Scientist: The target is a bacterial TetR/AcrR family transcriptional regulator, and the binder is a 78-residue helical minibinder.

Target: MKTLPSSKDATPSTVRRSPGRPSLPLDRIIAAALQIVDEEGSDALTMRILADRLKSGTATLYRHFADRGELVSQVIDRVFGEADIHQEAFAELRWQDSCSHLAHAMFHALRRHANIGPLLAQYVPLGPNANMIRELALAVLIRDGFPIALAARTYATLARYVLGFAIQSLPNLSADGHGGGHDQLSVTFRDLDSSRFPATVAASAALPIPLEDEFTFGLELIIEGLAQLHAGKNSRRAKR

Starting binder: NFFEKLKKLFRSLISEFYKNGKYYAAFYLIKAYIELKKEYKKSGGEIDIEKLKRKLKEQYERAKEYERRYRRRRRRRR

Where do they meet?

Colleague: On a mostly helical target surface with acidic residues (D84, E92, D97, E212), histidines (H86, H101, H104), and a loop carrying L93 and R94. Every structure and binding outcome here is computed, not measured.

Scientist: The starting binder is our template. What do F3L, K7L and Y33W do? F3 has no steady contact, while K7 and Y33 rest against the target's E92.

Colleague: Predicted binding is reduced. L7 and W33 still touch E92, and W33 adds a hydrogen bond, but the binder's F10 loses contact with it. The bulkier ring may crowd this corner.

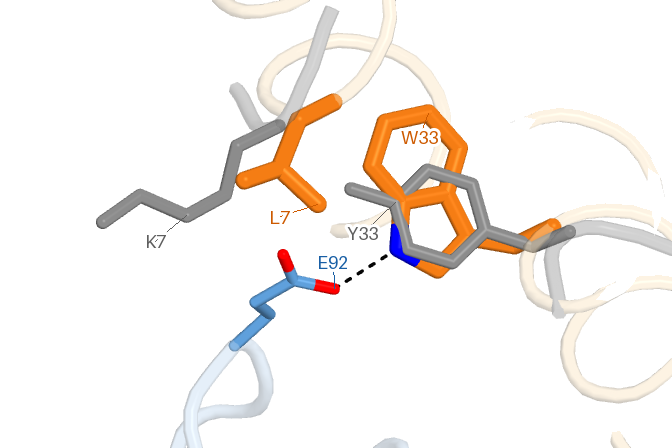
Y33W and K7L beside E92, with old side chains gray, new ones orange and target residues blue. Only one of the repeated predictions is pictured each time, with dashes for its possible hydrogen bonds; the text follows the consensus of the predictions, so the two can differ.

Scientist: And R11A, S15Q and I30V? R11 hydrogen-bonds to the target's E92 backbone and touches R94, S15 bonds to R94 and D97, and I30 lies against H86 and H101.

Colleague: They are predicted to weaken binding greatly, and the binder cannot be placed reliably. Disturbed hydrogen bonds or thinner packing could be responsible.

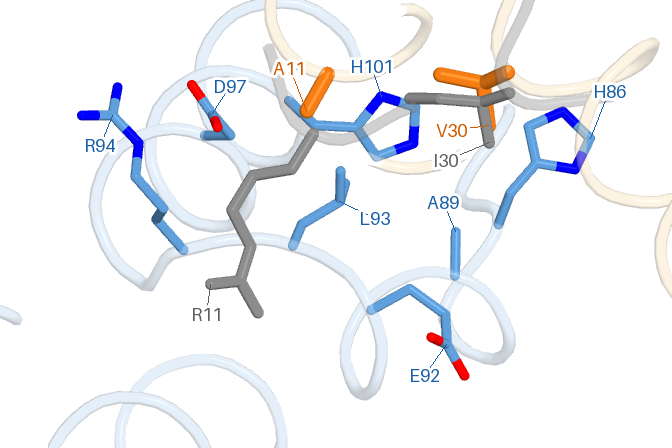
R11A and I30V near the target's H86, E92, R94 and H101.

Scientist: What about K7F, R11K and R74P? K7 and R11 meet the target's E92, and R74 forms a salt bridge with E212.

Colleague: Predicted binding is sharply reduced, again with no trustworthy arrangement. Proline could disrupt the third helix, though the other mutations may matter as much.

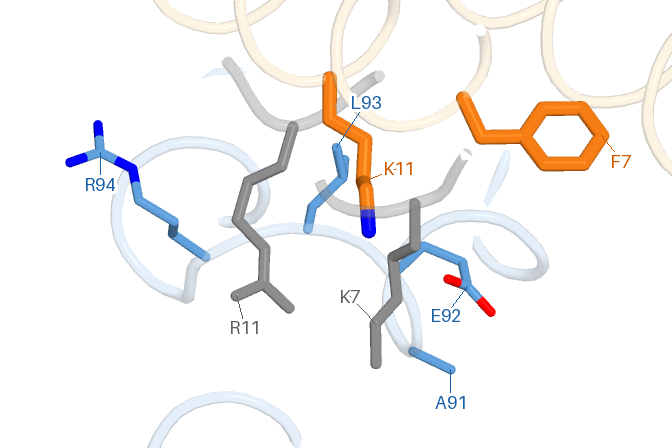
R11K and K7F near the target's E92 and R94.

Scientist: Take F2P, Q59E and R74E. Only R74 has a steady target partner, E212.

Colleague: Predicted binding is essentially unchanged, so the template stays. Residues 2 and 59 still lack steady contacts. E74 sits near the like-charged E212 but pairs with the target's R111, perhaps an even trade.

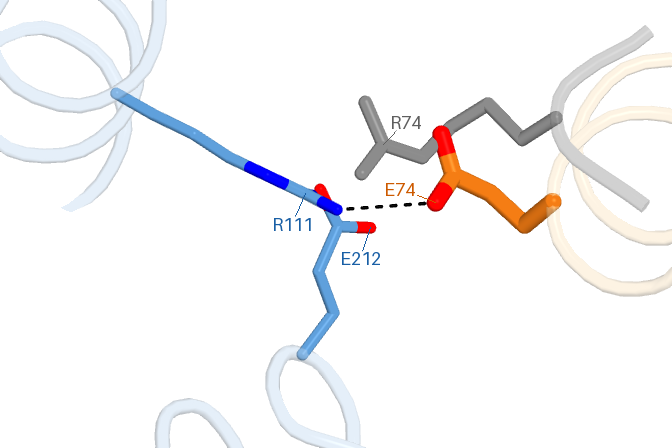
R74E with the target's R111 and E212.

Scientist: How about R11Q, Y23S and I34L? R11 meets the target's E92 and R94, Y23 touches H104 and bonds to E212, and I34 contacts H86 and E88.

Colleague: These are predicted to strengthen binding greatly, and this design becomes the template. Q11 keeps the backbone hydrogen bond and settles against E92, while removing a positive charge near R94. S23 still touches H104 and bonds to H108, and L34 extends to A89. Any of these might contribute.

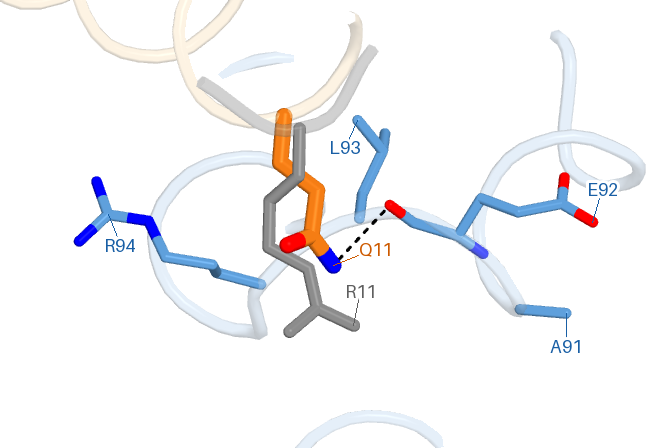
R11Q beside the target's E92 and R94.

Scientist: Now S23G, Y24F and R78Q? S23 meets the target's H104 and H108, Y24 touches H108 and hydrogen-bonds to E212, and R78 pairs with D176.

Colleague: Predicted binding is much reduced. G23 only grazes H104, F24 has no steady partner, and Q78 merely brushes D183. Losing both hydroxyls and the salt bridge plausibly loosens this side.

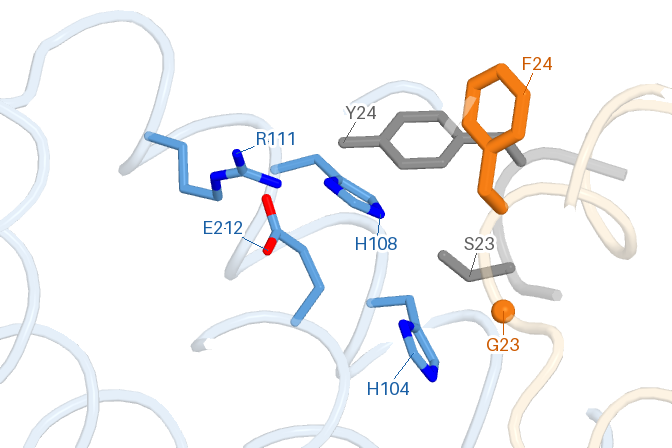
Y24F and S23G near the target's H104, H108 and E212.

Scientist: What of Y18F, S23Y and Y24E? Y18 lies across the target's D97, S100, H101 and H104, bonding to H101. S23 bonds to H108, and Y24 to E212.

Colleague: The set is predicted to weaken binding. F18 keeps its neighbors but not the hydrogen bond, and Y23 bonds to H108 and E212. That apparently cannot offset the losses, including E24's contacts, which E212's matching charge may discourage.

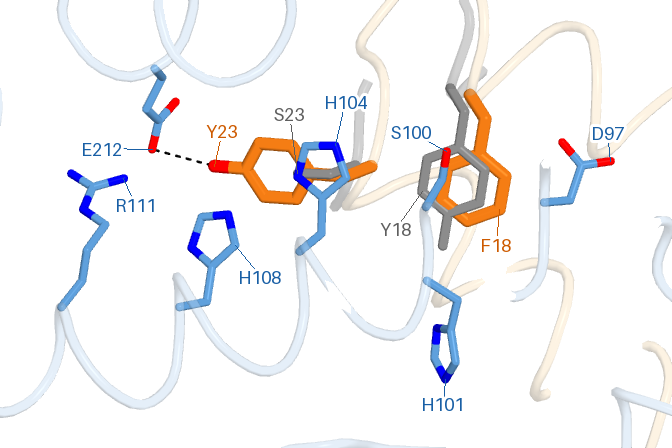
Y18F and S23Y around the target's H101, H104, H108 and E212.

Scientist: And K7L, I14F and Y24H? K7 touches the target's E92, I14 rests on L93 and D97, and Y24 meets H108 and E212.

Colleague: Predicted binding is strongly reduced. The new residues keep those partners, so their contacts explain little. However, the binder's F10 loses E92 and Y18 loses D97, suggesting that the larger F14 displaces its neighbors.

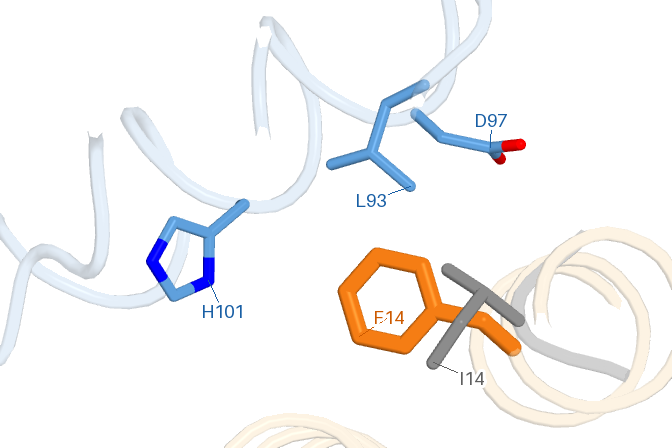
I14F with the target's L93, D97 and H101.

Scientist: Consider K7R, F10L and S15L. K7 touches the target's E92, F10 covers E92 and L93, and S15 bonds to R94 and D97.

Colleague: This design is predicted to weaken binding substantially. R7 stays on E92, but L10 only skims L93, and L15, with no hydroxyl, hardly reaches R94. The binder's I14 also leaves L93, so the first helix seems poorly seated.

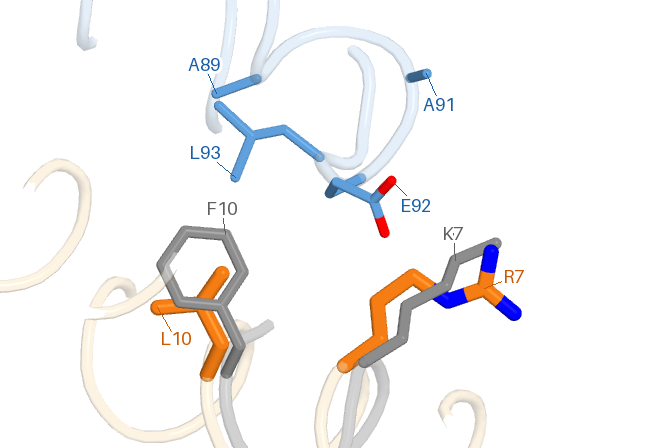
K7R and F10L near the target's E92 and L93.

Scientist: What happens with F10K, I30Q and R78K? F10 lies on the target's E92 and L93, I30 on H86 and H101, and R78 pairs with D176.

Colleague: Predicted binding is greatly reduced, and the binder's position becomes uncertain. Polar replacements for F10 and I30 probably erode the hydrophobic packing.

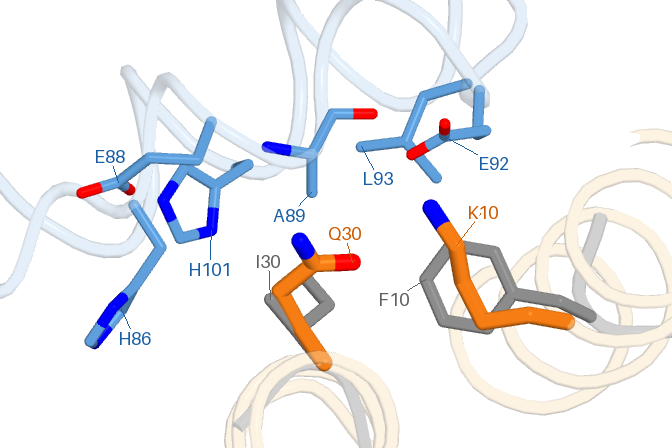
I30Q and F10K, laid onto the template's pose, near the target's H86, E92, L93 and H101.

Scientist: And F10S, S15W and K31Q? F10 covers the target's E92 and L93, S15 bonds to R94 and D97, and K31 touches H86 and forms a salt bridge with D84.

Colleague: They are predicted to weaken binding severely, with no dependable placement. Serine may leave a gap, tryptophan may be too bulky, and glutamine cannot form the salt bridge.

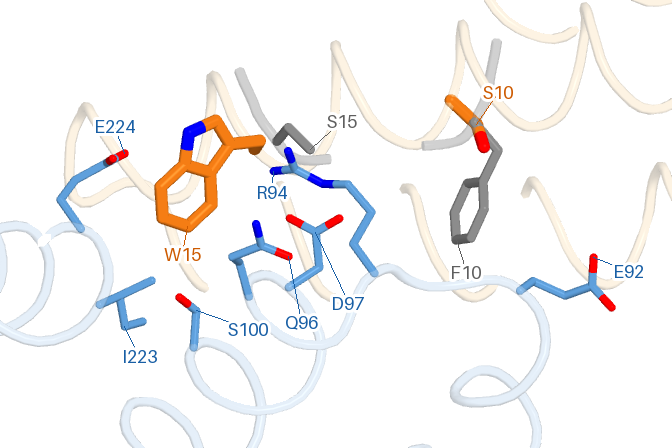
S15W and F10S near the target's E92, R94 and D97.

Scientist: How do S12D, F27N and Y33H fare? S12 has no steady contact, F27 lies against the target's H101, H104, A105 and H108, and Y33 touches E92.

Colleague: Predicted binding is improved, and these mutations join the template. D12 forms a salt bridge with R94, N27 hydrogen-bonds to D84, and H33 bonds to E92. Together, these polar pairings seem to outweigh the lost aromatic packing.

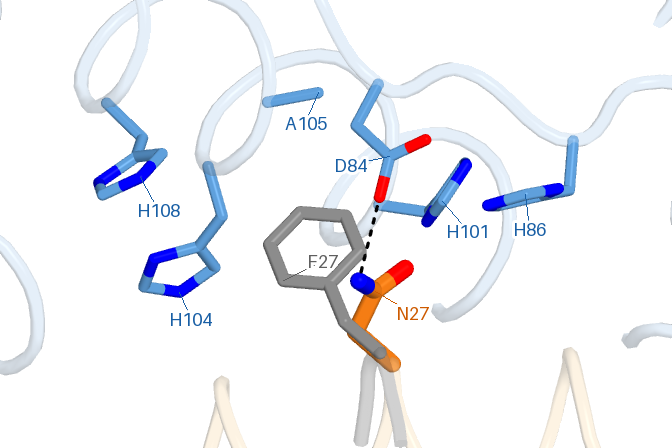
F27N among the target's D84, H101, H104 and H108.

Scientist: What about F3Y, Y18F and Y24F? F3 has no steady partner, Y18 spans the target's D97, S100, H101 and H104, and Y24 bonds to E212.

Colleague: Predicted binding is far lower. Y3 gains no steady contact and F18 keeps its neighbors, but F24 trades E212 for a touch on H108. The missing hydroxyl at 24 is a likely cause, though it is not isolated.

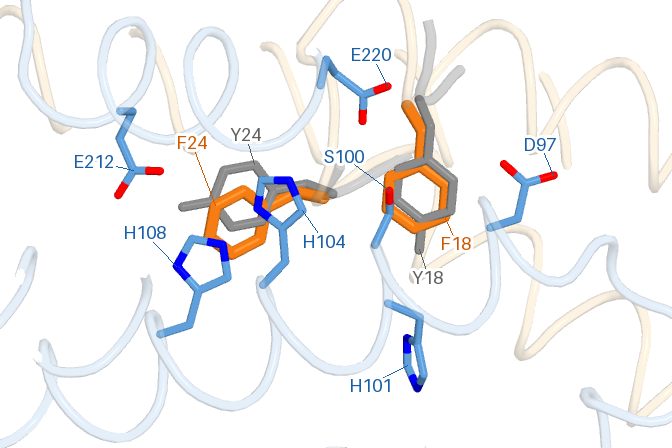
Y18F and Y24F near the target's H101, H104, H108 and E212.

Scientist: Then K7Q, I14K and R71P? K7 touches the target's E92, I14 sits on L93 and D97, and R71 pairs with D213.

Colleague: These are predicted to weaken binding greatly, leaving no credible pose. Lysine puts a charge beside hydrophobic L93, while proline removes a salt bridge and may bend the helix.

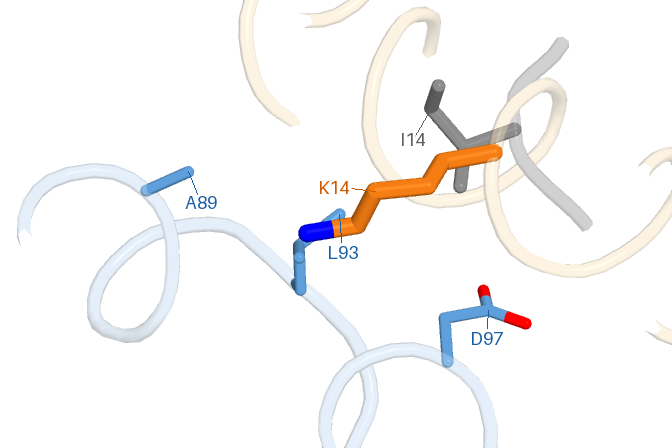
I14K, laid onto the template's pose, near the target's A89, L93 and D97.

Scientist: And F10L, D12A and Y18M? F10 contacts the target's E92 and L93, D12 pairs with R94, and Y18 stretches from D97 to H104.

Colleague: Predicted binding is heavily reduced. L10 and A12 have no steady contacts, M18 keeps only S100 and H101, and the binder's Y24 loses its bond to E212. The smaller side chains probably cover too little surface.

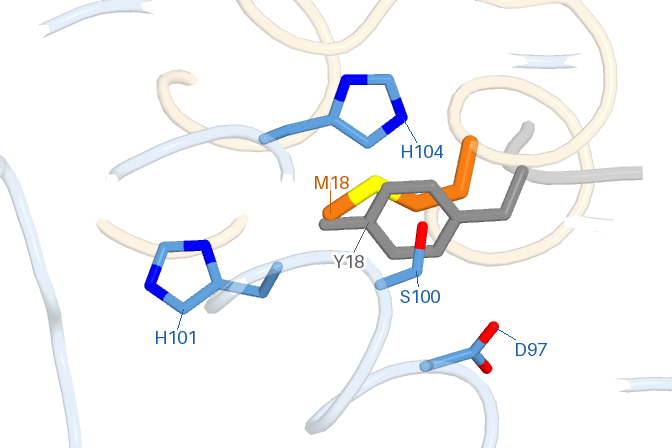
Y18M with the target's D97, S100, H101 and H104.

Scientist: Which design is best overall?

Colleague: The one carrying R11Q, S12D, Y23S, F27N, Y33H and I34L. Its predicted binding is greatly improved over the start, and its modelled interface is confident.

Final binder: NFFEKLKKLFQDLISEFYKNGKSYAANYLIKAHLELKKEYKKSGGEIDIEKLKRKLKEQYERAKEYERRYRRRRRRRR

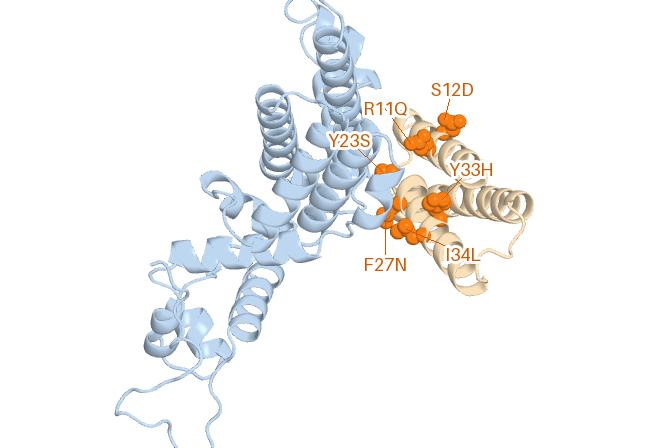
The final complex, with the target pale blue, the binder pale orange and side chains that differ from the start as orange spheres.

Scientist: So what does this target want from a binder?

Colleague: The predictions favor hydrophobic packing by the binder's F10 and I14 on L93, I30 on H86 and H101, and L34 on E88 and A89, with Y18's ring across D97 to H104 and a small S23 beside H104. Polar partners surround these: Q11, H33 and K37 for the target's E92, D12 for R94, S15 for R94 and D97, N27 and K31 for D84, and Y24's hydroxyl for E212.

They disfavor smaller or polar residues at binder positions 10 and 30, bulk at 14 and 15, charge at 14, and replacing either tyrosine at 18 or 24. Because the mutations come in groups, each individual preference remains an inference.